# Designing a minibinder for a MerR-like HTH DNA binding protein

A lysine juts from a helix of this MerR-like helix-turn-helix (HTH) DNA binding protein, offering a charged tip and a greasy stem. It belongs to an arginine-rich surface, which an 85-residue minibinder approaches here.

Target: MKQTTLPAEDDTFIRPAEAAKLVGVNVRTLARWEDSGRLTAHRTAGGKRRYRRGDIIALITAQPA

Starting binder: SNIENMSDEDFVFYVADRVQRVTRRMVRRGKSIRAIKRAARRLARRLVREHIPSEETANDLDDLFVDNIVRDAAAEELAEMAAAQ

All structures and substitution effects here are computed, not measured. Substitutions are always in the binder, and each mutant is compared with the parent sequence, the best design so far.

## Asp60→Tyr/Leu64→Asp

Is this pair predicted to favour binding?

Result: No, it is strongly unfavourable, with no reliable pose. The parent's Asp60 forms a salt bridge with target Arg15, and Leu64 rests on target Lys21. Losing either that charge or that greasy contact could be responsible.

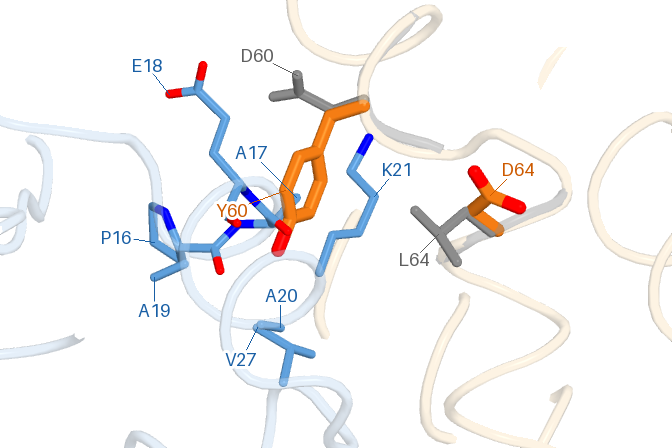
Asp60→Tyr/Leu64→Asp overlaid on the parent's pose near target Ala17 and Lys21, with old side chains gray, new ones orange and target residues blue. Only one of the repeated predictions is pictured each time, with dashes for its possible hydrogen bonds; the text counts only contacts that most of the models share.

## Glu9→Asp/Phe65→Met

True or false: is this mutant predicted to bind less tightly?

Result: True, and its placement is uncertain. Glu9 pairs with target Arg43 and Arg49, while Phe65 covers target Ala17, Lys21 and Val27. Aspartate may fall short, or flexible methionine may replace the ring poorly.

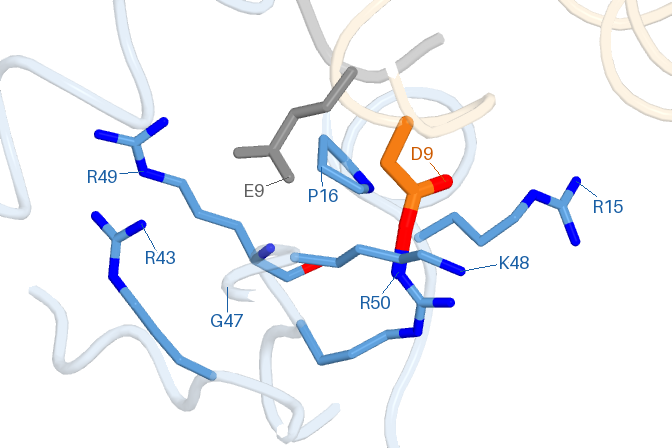
Glu9→Asp near target Arg43 and Arg49.

## Ile69→His

Would this make the modelled complex more or less stable?

Result: Much less stable, with no dependable pose. Ile69, in helix 4, lies against target loop residue Asn26, where a polar ring may fit badly.

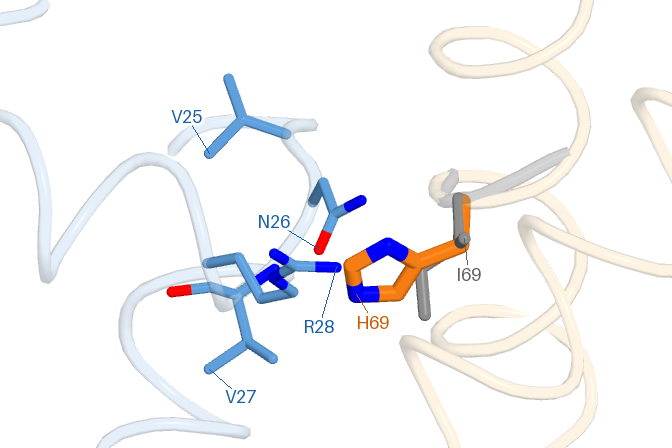
Ile69→His overlaid on the parent's pose near target Asn26.

## Asp72→Lys

How does this affect the predicted bound state?

Result: It is greatly destabilised, leaving the pose unresolved. Asp72 hydrogen-bonds to the backbone of target Asn26. Lysine's side chain cannot accept such a bond, and its charge probably clashes with this basic surface.

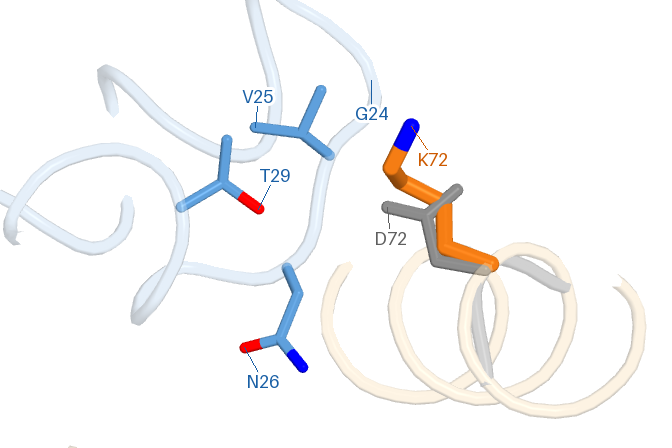
Asp72→Lys overlaid on the parent's pose near target Asn26 and Thr29.

## Glu9→Pro/Phe65→Leu

Is this pair favourable or unfavourable for predicted binding?

Result: Very unfavourable, and no convincing pose emerges. Proline removes Glu9's charge and may distort helix 1, while leucine offers target Val27 less surface than Phe65 does. Either could matter.

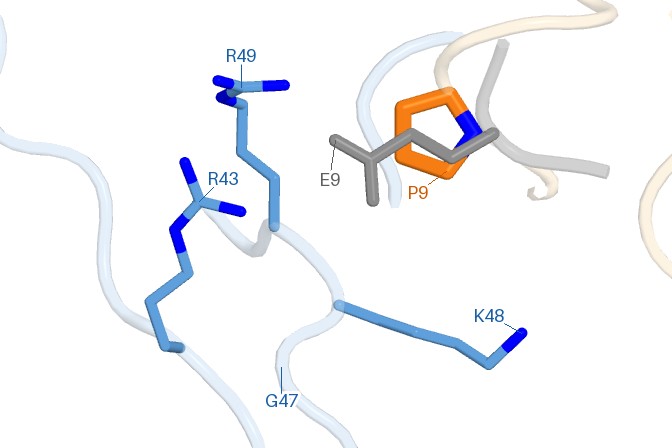
Glu9→Pro overlaid on the parent's pose near target Arg43 and Arg49.

## Leu64→Val

True or false: is weaker binding expected from this mutant?

Result: False; predicted binding is tighter, and this becomes the parent sequence. Valine, in helix 4, touches target Lys21 as leucine did, and binder Glu9 gains contact with target Lys48. The smaller side chain may let the binder settle better.

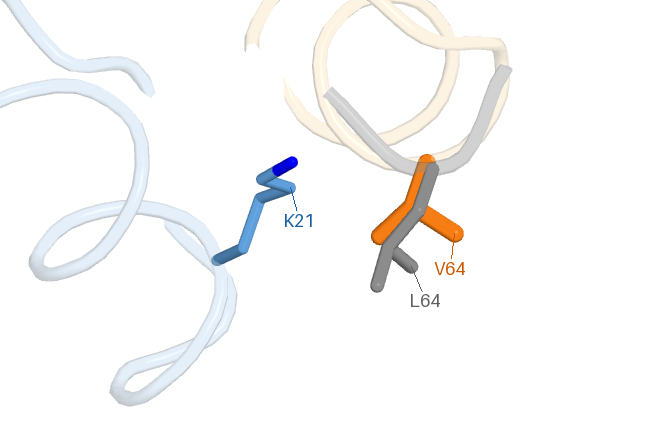
Leu64→Val beside target Lys21.

## Glu76→Ile

Would the computed complex gain or lose stability?

Result: It loses a great deal, and the pose becomes unreliable. Glu76, in helix 4, only grazes target Arg32, so direct contact explains little. Longer-range charge attraction may contribute.

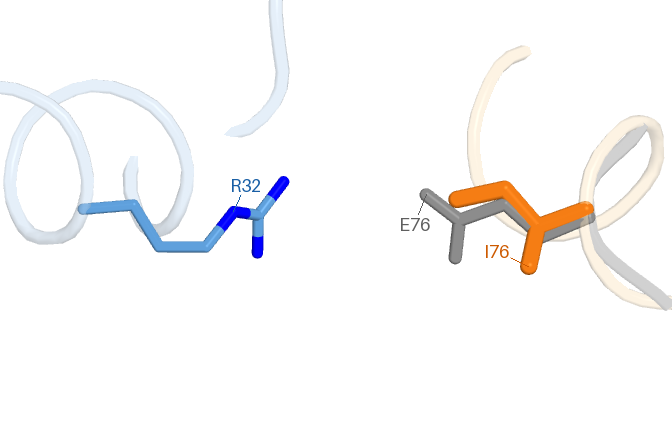
Glu76→Ile overlaid on the parent's pose near target Arg32.

## Asp17→Pro/Asn59→Val

What happens to the modelled bound state?

Result: It is severely destabilised, with no trustworthy placement. Proline removes Asp17's salt bridge to target Arg28 and may kink helix 1. Asn59 merely brushes target Lys21, though its substitution could also count.

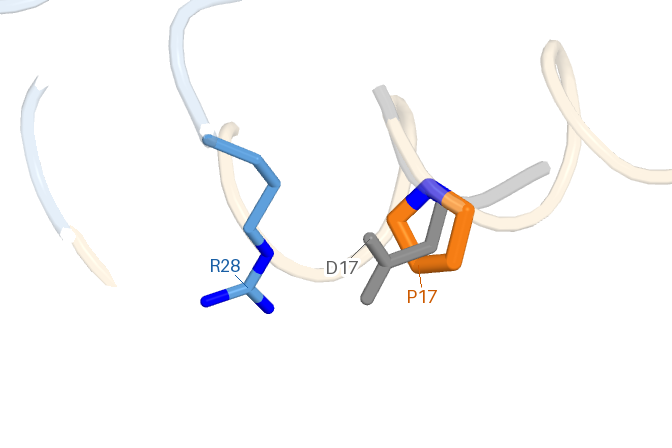
Asp17→Pro overlaid on the parent's pose near target Arg28.

## Ser7→Asp/Phe13→Tyr

Does the prediction find this pair favourable for binding?

Result: Yes, and both substitutions join the parent sequence. In helix 1, Phe13 lies against target Pro16 and Val27, whereas tyrosine lies against Val27 and Arg28. Loop position 7 makes no lasting contact either way, but its new charge may help, so neither earns sole credit.

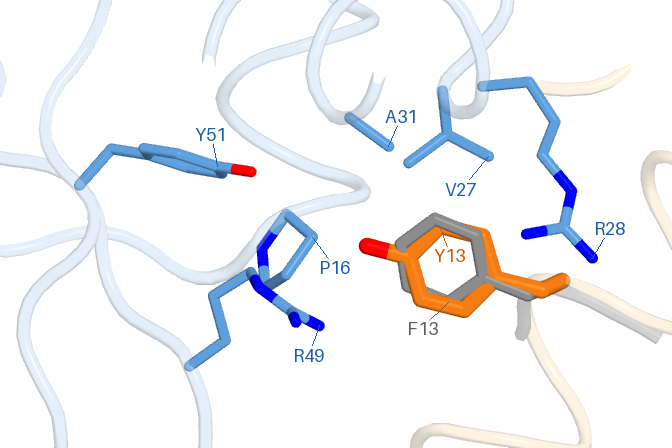
Phe13→Tyr among target Pro16, Val27 and Arg28.

## Glu9→Gln/Glu56→Tyr

True or false: does predicted binding weaken here?

Result: True, by a wide margin. Gln9 keeps only a glancing contact with target Arg49, losing glutamate's salt bridge and hydrogen bond. Tyr56, in helix 3, also meets Arg49, abandoning Glu56's salt bridge to target Arg15. Removing these acids plausibly loosens both anchors.

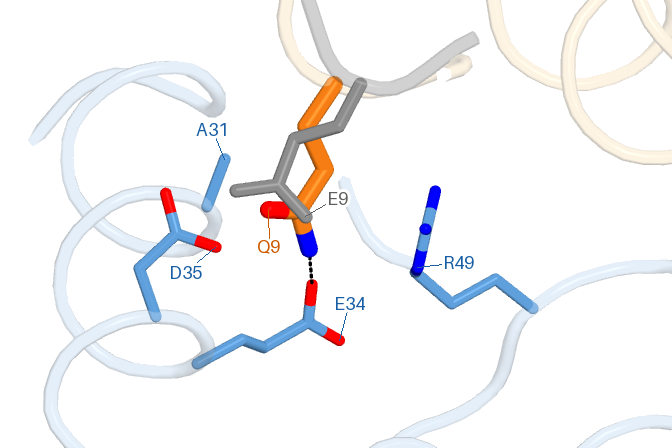
Glu9→Gln near target Arg49, with the old binder overlaid on the new pose.

## Glu9→Met/Tyr13→Phe

Would this pair leave the predicted complex more or less stable?

Result: Far less stable. Met9 trades glutamate's bonds to target Arg49 for contact with target Pro16. Phe13 retains tyrosine's partners, but binder Gln20 loses its hydrogen bond to target Asn26. The missing charge is a likely, unproven cause.

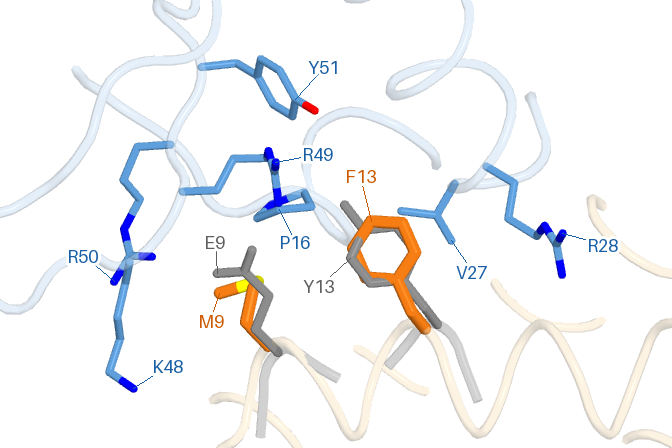
Glu9→Met/Tyr13→Phe near target Pro16, Val27, Arg28 and Arg49.

## Tyr13→Phe/Asp62→Glu

How does the computed bound state respond?

Result: It is strongly destabilised. Glu62 preserves the binder loop's salt bridge to target Lys21, but binder Asp60's backbone loses its hydrogen bond to that lysine. Phe13 swaps target Arg28 for Pro16. A new salt bridge from binder Asp7 to target Lys48 apparently cannot compensate.

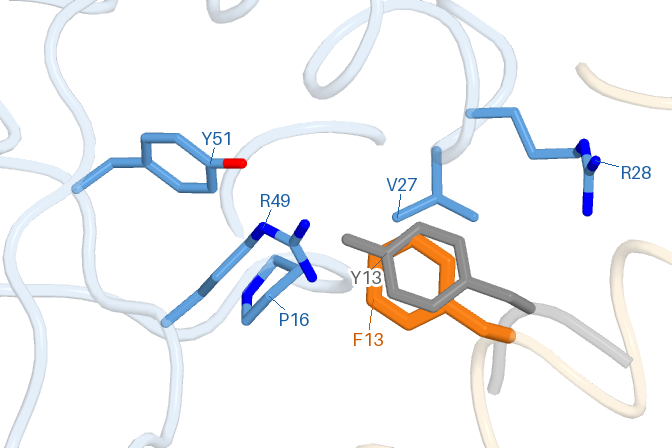
Tyr13→Phe near target Pro16, Val27 and Arg28.

## Tyr13→Phe/Asn68→Glu

Is this pair expected to help or hinder binding?

Result: It hinders greatly. Glu68 touches target Gly24 and Val25 as asparagine did, while Phe13 again leaves target Arg28. At target Asn26, binder Asp72 gains a hydrogen bond and Gln20 loses one; binder Phe65 also leaves target Lys21. Every return to Phe13 fares badly, suggesting the hydroxyl matters, though it is never tested alone.

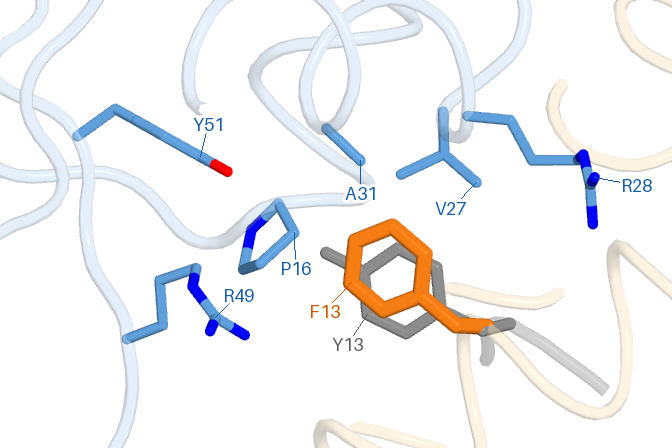
Tyr13→Phe beside target Val27 and Arg28.

## Glu56→Pro/Asp60→Ser

True or false: does the model predict looser binding?

Result: True, much looser, with no settled pose. Both acids pair with target Arg15, and neither replacement can form that salt bridge. Proline may also disrupt helix 3.

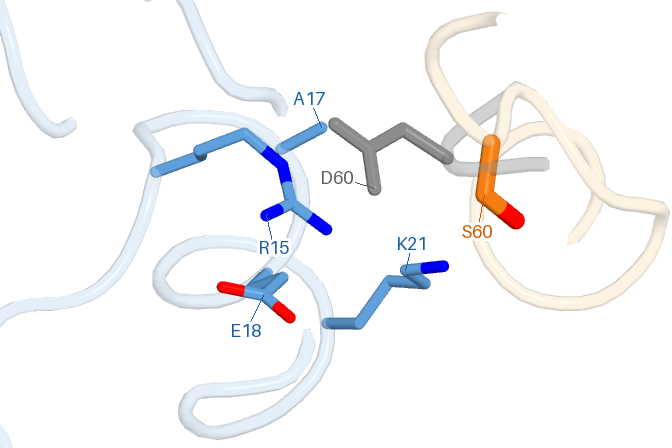
Asp60→Ser overlaid on the parent's pose near target Arg15 and Lys21.

## Ile69→Val/Asp72→Glu

Would the modelled complex be more or less stable with this pair?

Result: More stable, and both are carried forward. Val69 keeps isoleucine's contact with target Asn26. In the parent, Asp72 simply rests on Asn26; the longer Glu72 also hydrogen-bonds to its backbone and to target Thr29, and forms a salt bridge with target Arg32. Binder Asp60 loses some packing against target Arg15. Glutamate's reach is an appealing explanation, but valine may contribute.

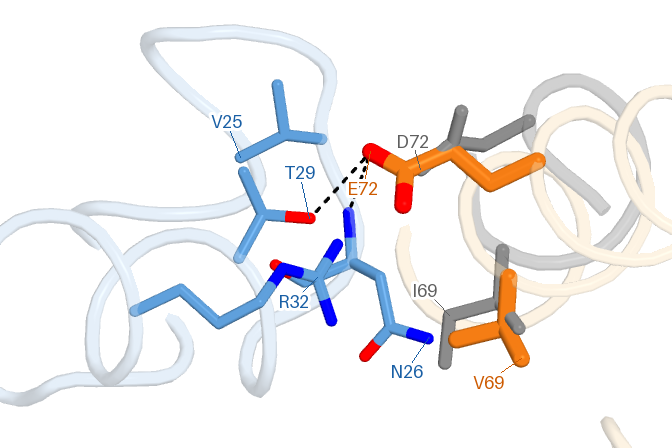
Ile69→Val/Asp72→Glu beside target Asn26, Thr29 and Arg32.

## Arg18→Gln/Ala75→Arg

What is the impact on the predicted bound state?

Result: It is essentially unaltered, so the parent sequence stays. Neither position, in helices 1 and 4, contacts the target consistently before or after, and net charge is unchanged.

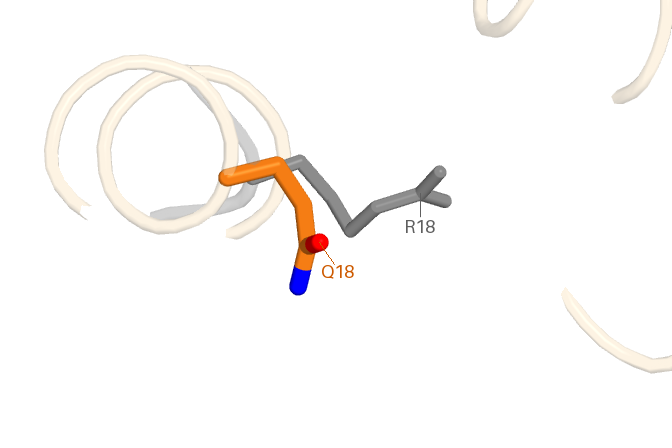
Arg18→Gln, with no target residue close enough to draw.

## What this target wants

The best design carries Ser7→Asp/Phe13→Tyr/Leu64→Val/Ile69→Val/Asp72→Glu. Its predicted binding is far better than the starting binder's, with a confidently modelled interface.

Final binder: SNIENMDDEDFVYYVADRVQRVTRRMVRRGKSIRAIKRAARRLARRLVREHIPSEETANDLDDVFVDNVVREAAAEELAEMAAAQ

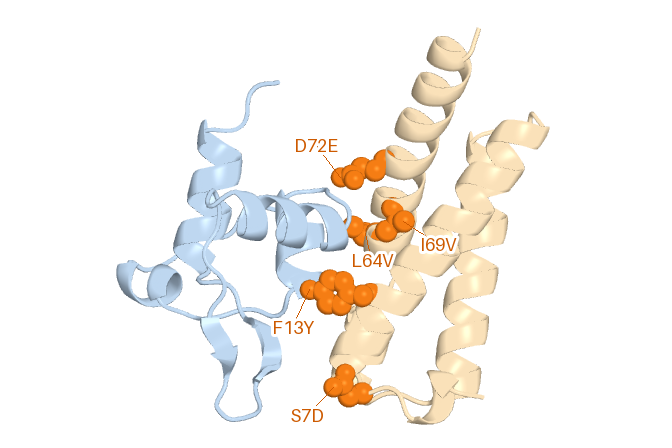
The final complex, with the target pale blue, the binder pale orange and side chains that differ from the start as orange spheres.

The predictions favour acids facing the target's basic residues. In the final model, binder Asp7 pairs with target Lys48, Glu9 with Arg49 and Arg50, Asp17 with Arg28, Glu56 and Asp60 with Arg15, Asp62 with Lys21, and Glu72 with Arg32.

Between these charges, they favour aromatic rings and compact side chains: binder Tyr13 on target Val27 and Arg28, Phe65 on Ala17, Lys21 and Val27, Val64 on Lys21, and Val69 on Asn26.

They argue against histidine at binder position 69, lysine at 72 and isoleucine at 76. With less certainty, since these substitutions come in pairs, they also discourage removing the other interface acids, putting proline in the helices and returning Tyr13 to phenylalanine.